# A minibinder against a Corynebacterium substrate-binding protein

An arginine in a loop of the target marked the site, between a lysine-bearing strand and a helix with both aliphatic and charged side chains. The target was a transporter substrate-binding domain-containing protein from Corynebacterium, and the binder had 63 residues, forming two helices joined by a long loop.

Target sequence: MKLSPKRAVVAGSLSLATALGGCSALPKDADGSYERARGNTLVVGVSPHEPWTEVDPSTGEVTGSEARLVEGFADSIGAGVDWRVGPETELAQWMEDGDIDVAIGGLEADSPWTDQLALTRPYEKVEDDAGKTHKMVMGVGLGENKMLVELERYLSEEEH

Starting binder sequence: SLEEKYQKAFFEYRQVPPDDNGKHLPDYDIDDEEDKKKYEKELKKLLKYFDEYYAALEEQQQQ

This is the structural model for those sequences.
Amino acid sequence: MKLSPKRAVVAGSLSLATALGGCSALPKDADGSYERARGNTLVVGVSPHEPWTEVDPSTGEVTGSEARLVEGFADSIGAGVDWRVGPETELAQWMEDGDIDVAIGGLEADSPWTDQLALTRPYEKVEDDAGKTHKMVMGVGLGENKMLVELERYLSEEEH
Amino acid sequence: SLEEKYQKAFFEYRQVPPDDNGKHLPDYDIDDEEDKKKYEKELKKLLKYFDEYYAALEEQQQQ
Repeated sequence: MKLSPKRAVVAGSLSLATALGGCSALPKDADGSYERARGNTLVVGVSPHEPWTEVDPSTGEVTGSEARLVEGFADSIGAGVDWRVGPETELAQWMEDGDIDVAIGGLEADSPWTDQLALTRPYEKVEDDAGKTHKMVMGVGLGENKMLVELERYLSEEEH
Repeated sequence: SLEEKYQKAFFEYRQVPPDDNGKHLPDYDIDDEEDKKKYEKELKKLLKYFDEYYAALEEQQQQ
């Protein structure tokens, strides 16, 4: 058997696209989050999860590797960052409600929030002290494909 | 059609149709050089489509 992934199985994708619905309508960025944020404000939901994100309880300052990454992304599109701090369950709810554009906080590829968040490709693999690999991702709104792709591009181009 | 071109470009990049809404991660290994090359190639194609589509939409809305 070939060692390459079964891209031929994926090439049967015509069947997959047909199985997913047969609708000919182009899925649209319903909230238009990328174009709304560009040149304006990126609203970022953040869940404290060291070392990726940390929130100073006395000042509200948001820091950590993911805070720096998403601030860099915002800068690259000419946007300021507006933070909204809460637990992961609120991030998922806020995203579903259209209240945040990006969700961060040590989210992983096996996150349970895929009904509310579109997850980026892993931007990094991290090994913990027990030798377990963590695949780190960020979230955007379901169907916000422009935002998803642009964030994925930024993360893939940044060394981290 | 425009829809068919978008669906094809998005599938080539994300390995799912665009109406998946980003629920599924692509079957790419970030450490595999062949996957990285394919990813970068398909990303450039998709981004050109996005740029042209949204630029045209923006012009249309200003008229």

Every structure and binding outcome described here was predicted computationally rather than measured. In the starting model, that arginine, target R121, met binder Y13, P26, Y28 and Y39. Each mutant was made from the running best and compared with it.

## Helix 1 and the loop

R14S, in binder helix 1, was predicted to be tolerated but was not kept. The arginine had rested against target L148 and formed a salt bridge with E152, whereas serine held no lasting contact. The pose shifted, and the bridge appeared dispensable in this background.

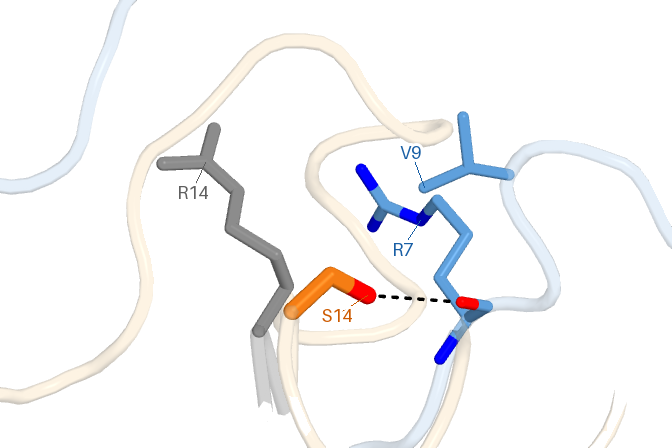
R14S near target R7 and V9, with the old binder overlaid on the new pose (old side chain gray, new orange, target residues blue). The close-ups each come from a single predicted structure, whose polar contacts are dashed; some don't hold up in repeat predictions, and the text doesn't count them.

Computed binding went down with the loop mutation D31W. The aspartate had paired with target K125, and the mutant could not be placed reliably. A bulky, neutral indole presumably could not replace that charge pairing.

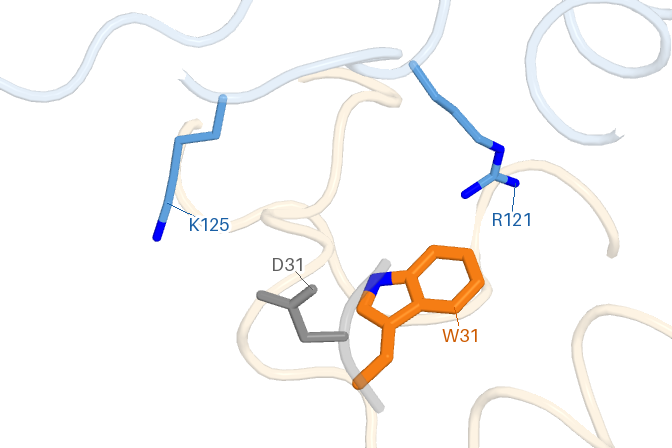
D31W with target R121 and K125.

P17F, at the end of helix 1, gave a better predicted binder and became the running best. Neither residue touched the target steadily, so direct contacts did not explain the gain. In the shifted pose, binder D51 gained a salt bridge with target R153, while binder L25 and Y53 lost contact with target L119 and L26, respectively.

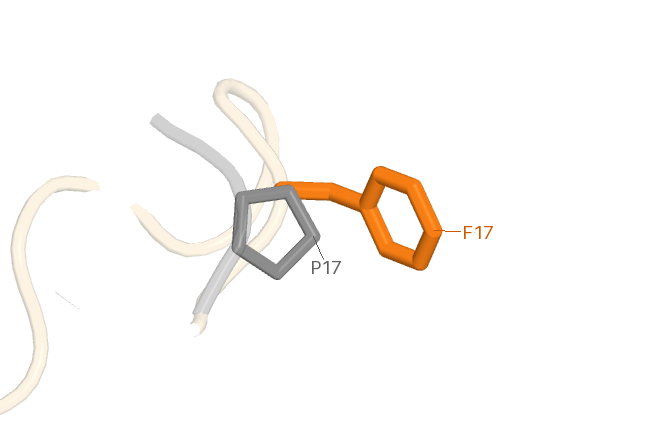
P17F, with the old binder overlaid on the new pose and no target residue near enough to draw.

## Both helices and the intervening loop

In helix 2, L47V was predicted to be severely damaging. Leucine had lain against target R153, and valine left the pose uncertain. The shorter, β-branched side chain may have failed to reach the arginine's aliphatic stem, and it also suits helices less well.

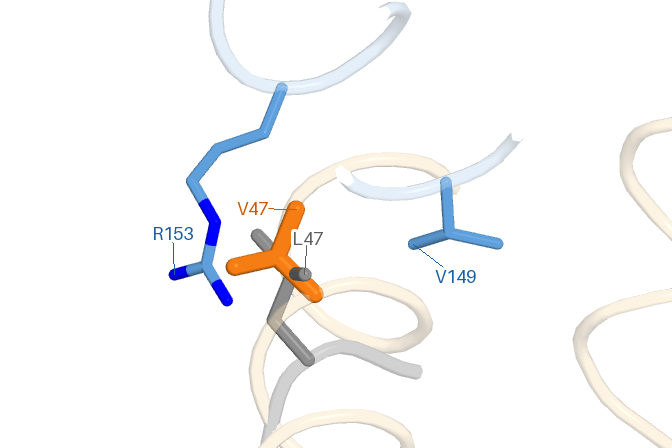
L47V overlaid on the earlier pose, with target V149 and R153.

The loop mutation H24F was predicted to be harmless, and the running best stood. Histidine had only grazed target L119 and phenylalanine found no steady partner, so there was probably little to lose in this pose.

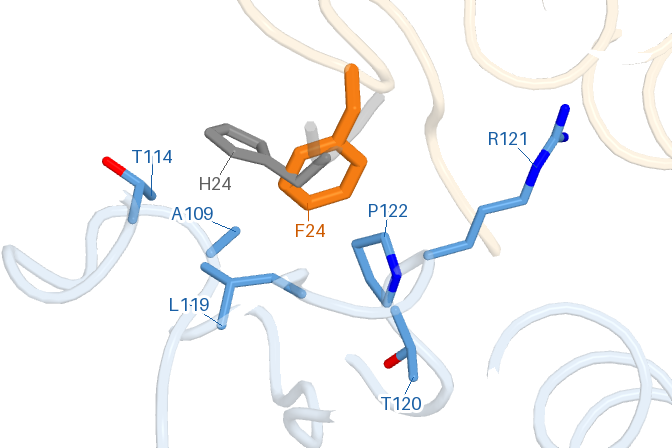
H24F with target A109, T114 and L119 to P122.

Together, Y13R and D31N produced a far poorer predicted binder. Y13, in helix 1, had contacted target R121 and E152, hydrogen-bonding to the latter, and binder D31 had bridged to target K125. No reliable pose emerged. A new positive charge beside R121 and a lost negative charge beside K125 were both plausible causes, but could not be separated.

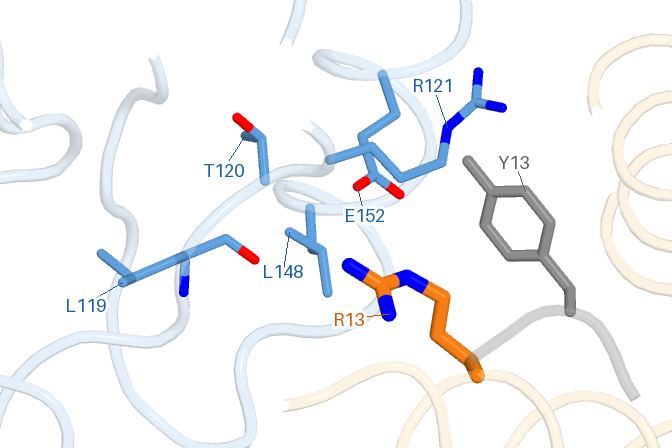
Y13R overlaid on the earlier pose, with target L119 to R121, L148 and E152.

## Helix 2

The predicted effect of Q61S with Q62R, near the binder's C terminus, was negative. Neither position engaged the target steadily before or after, leaving the cause unclear. As the pose moved, binder I30 left target Y123, although binder K23 and L25 gained contacts with target D115 and L119.

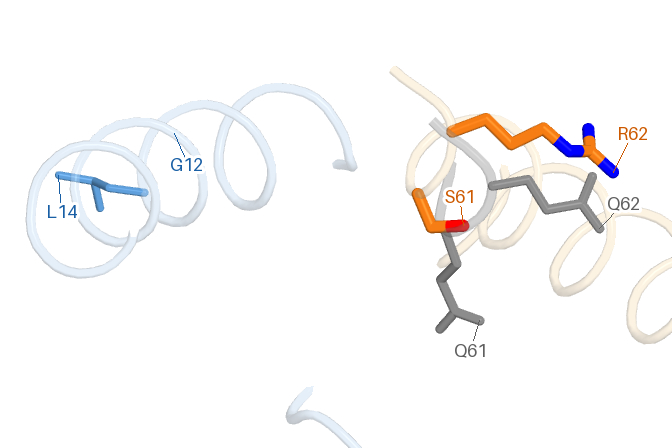
Q61S and Q62R with target G12 and L14.

Y54A left computed binding about level and was not carried forward. The tyrosine had hydrogen-bonded to target D29 and leaned on K146, and alanine did neither. New contacts elsewhere, including a salt bridge from binder K23 to target D115, may have compensated.

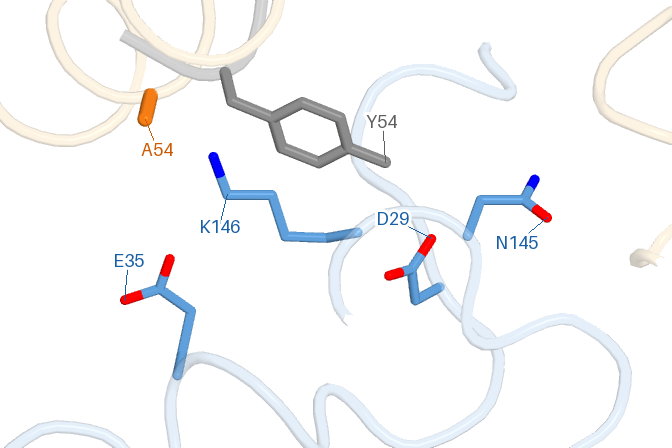
Y54A with target D29, E35, N145 and K146.

L43F was predicted to be advantageous and joined P17F in the running best. Leucine had merely brushed target E152, R153 and S156, whereas phenylalanine settled against E152 and R153. The larger ring probably covered the aliphatic parts of these charged side chains better. The gain came despite lost contacts between binder L46 and target V149, and between binder Y54 and target D29.

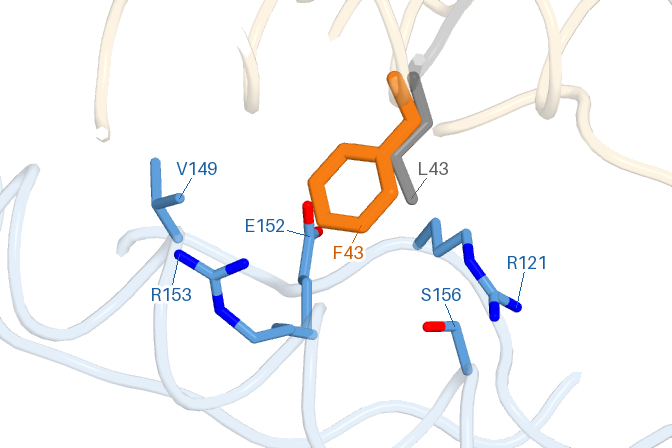
L43F with target R121, V149, E152, R153 and S156.

## The flanks of the interface

With Q15N, in helix 1, computed binding was essentially unchanged, and glutamine was retained. Neither amide made a persistent target contact, consistent with a position that contributed little.

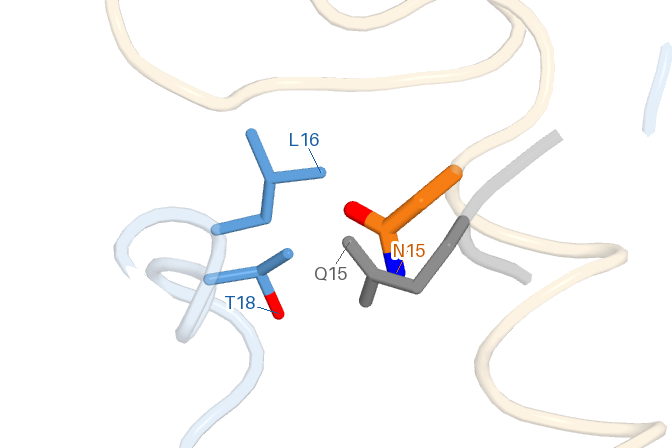
Q15N with target L16 and T18.

Computed binding went down sharply when L25V was combined with Y54K. In the loop, valine kept the contact with target A109 and exchanged D110 for L119. In helix 2, lysine gave up the tyrosine's packing against target K146 and bridged to E150, but lay close to the like-charged R153. Since alanine had been tolerated there earlier, repulsion seemed likelier than loss of the ring, though L25V could also have been responsible.

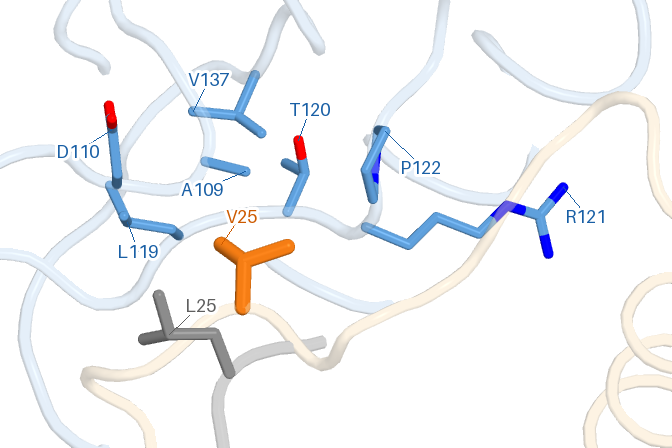
L25V with target A109, D110, L119 to P122 and V137.

Y6L with Y39L was predicted to be helpful, and both entered the running best. In helix 1, Y6 had skimmed target N145 and K146, while L6 met target L26. In helix 2, position 39 stayed against target R121, and neighbouring binder E40 gained a salt bridge to that arginine, although it also approached the like-charged target E159. Binder Y54 recovered its hydrogen bond to target D29. Neither mutation could be credited alone.

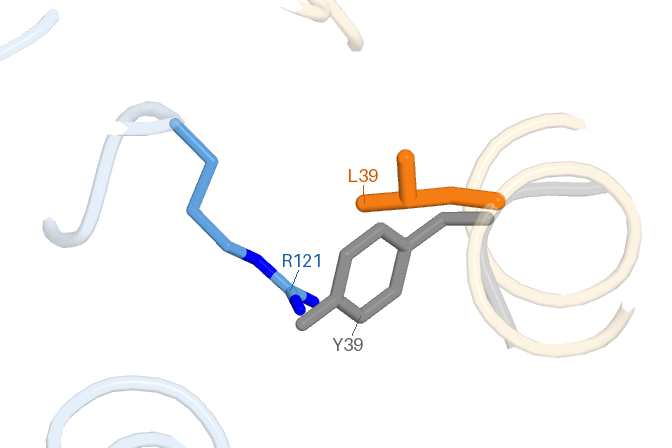
Y39L with target R121, the old binder overlaid on the new pose.

## The face against the target helix

F50H, in helix 2, had a neutral predicted effect and was not adopted. Phenylalanine had covered target K146, V149 and E150. Histidine still lay against the first two and hydrogen-bonded to E150, suggesting that a polar ring could also serve on this mixed surface.

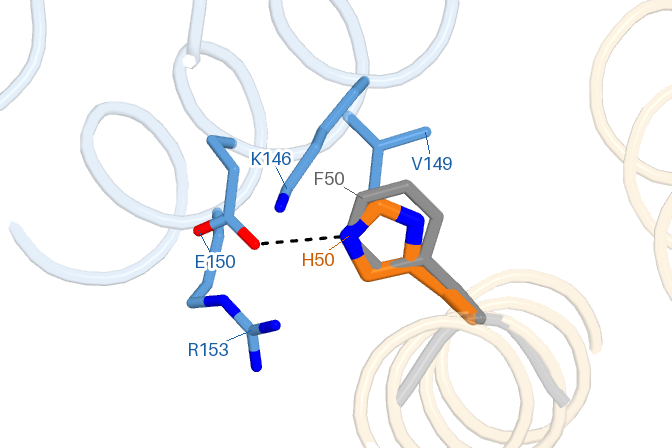
F50H with target K146, V149, E150 and R153, the old binder overlaid on the new pose.

The mutant carrying F10I and F43M was a much poorer predicted binder. F10, in helix 1, had spanned target L26, N145, L148 and V149, of which isoleucine reached only N145. Methionine preserved the contacts of F43 with target E152 and R153 and added V149. Binder R14 also lost its bonds to target L119 and E152. Reduced hydrophobic coverage at position 10 was a plausible cause, but neither mutation was tested singly.

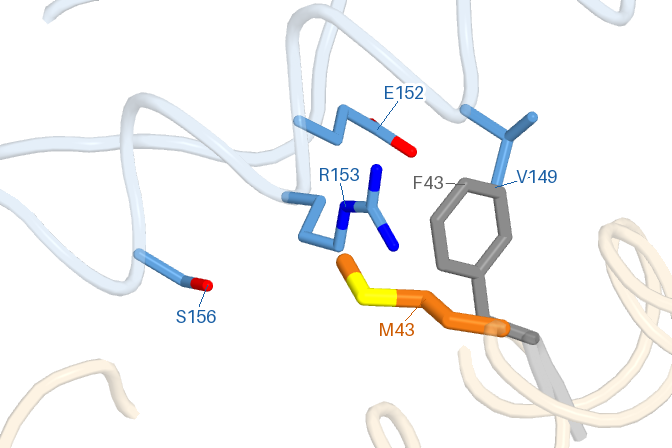
F43M with target V149, E152, R153 and S156, the old binder overlaid on the new pose.

## The loop and its acidic stretch

Computed binding went up with P18A, which was added to the running best. Neither residue at this loop position held a steady target contact. The pose shifted, however, bringing binder F17 onto target R121 and P122 and binder H24 onto target A109, while binder L25 left target A109 and L119, and binder L6 left target L26. Removing proline's backbone restraint may have let the loop settle differently.

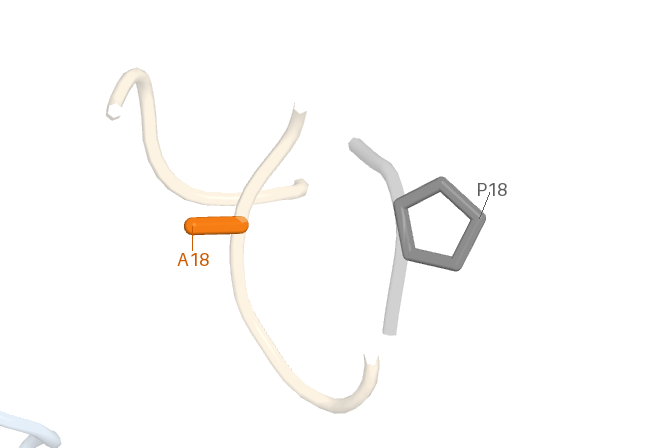
P18A, with the old binder overlaid on the new pose and no target residue near enough to draw.

D29E in the binder loop, together with D51P in helix 2, was predicted to be very harmful. The aspartates had formed salt bridges with target K125 and R153, respectively, and the mutant had no dependable placement. Proline removed a charge and could have distorted the helix, but the pair alone could not apportion the loss.

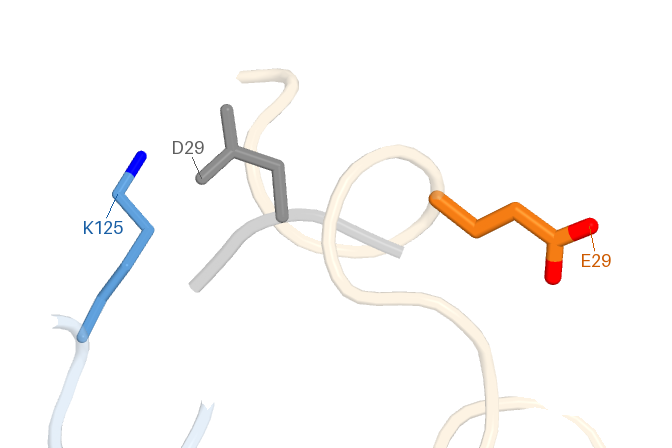
Binder D29E overlaid on the earlier pose, with target K125.

On its own, binder D29E had a strongly negative predicted effect. Glutamate kept the charge but lost the bridge to target K125. Binder F17 and H24 also came away from target P122, and binder L25 lost a backbone hydrogen bond with target K135. One extra methylene apparently upset the loop's fit, so D51P was not needed for a large predicted loss.

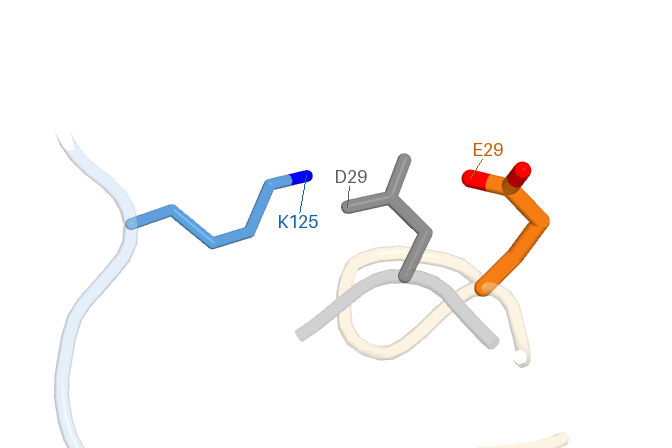
Binder D29E with target K125.

## The whole interface

The best design overall carried Y6L, P17F, P18A, Y39L and L43F. It was a far better predicted binder than the start, and its interface was modelled with confidence.

Final binder sequence: SLEEKLQKAFFEYRQVFADDNGKHLPDYDIDDEEDKKKLEKEFKKLLKYFDEYYAALEEQQQQ

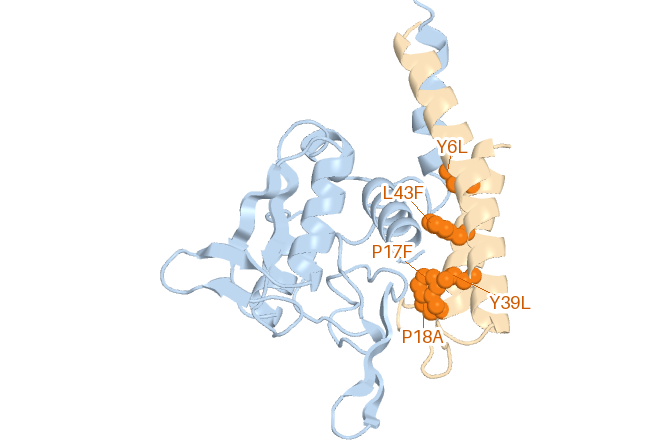
The final complex, with the target pale blue, the binder pale orange and side chains that differ from the start shown as orange spheres.

Against the target helix, the predictions favored large hydrophobic binder side chains: phenylalanine at 43 over target E152 and R153, and leucine at 47 against R153. Binder F10 covered target L148 and V149, and binder Y13 hydrogen-bonded to target E152, although both were changed only in double mutants. Either phenylalanine or histidine served at binder position 50.

Around target R121 and P122, the favored arrangement had binder F17 followed by alanine, with L39 and the acidic E40 also meeting the arginine. Opposite target K125, the predictions favored aspartates at binder positions 29 and 31. They argued against lengthening the acid at 29, placing a bulky neutral residue at 31 or shortening 47 to valine. Less certainly, since the evidence came from paired mutations, they also disfavored a smaller side chain at 10 and positive charges at 13 or 54, beside the target's arginines.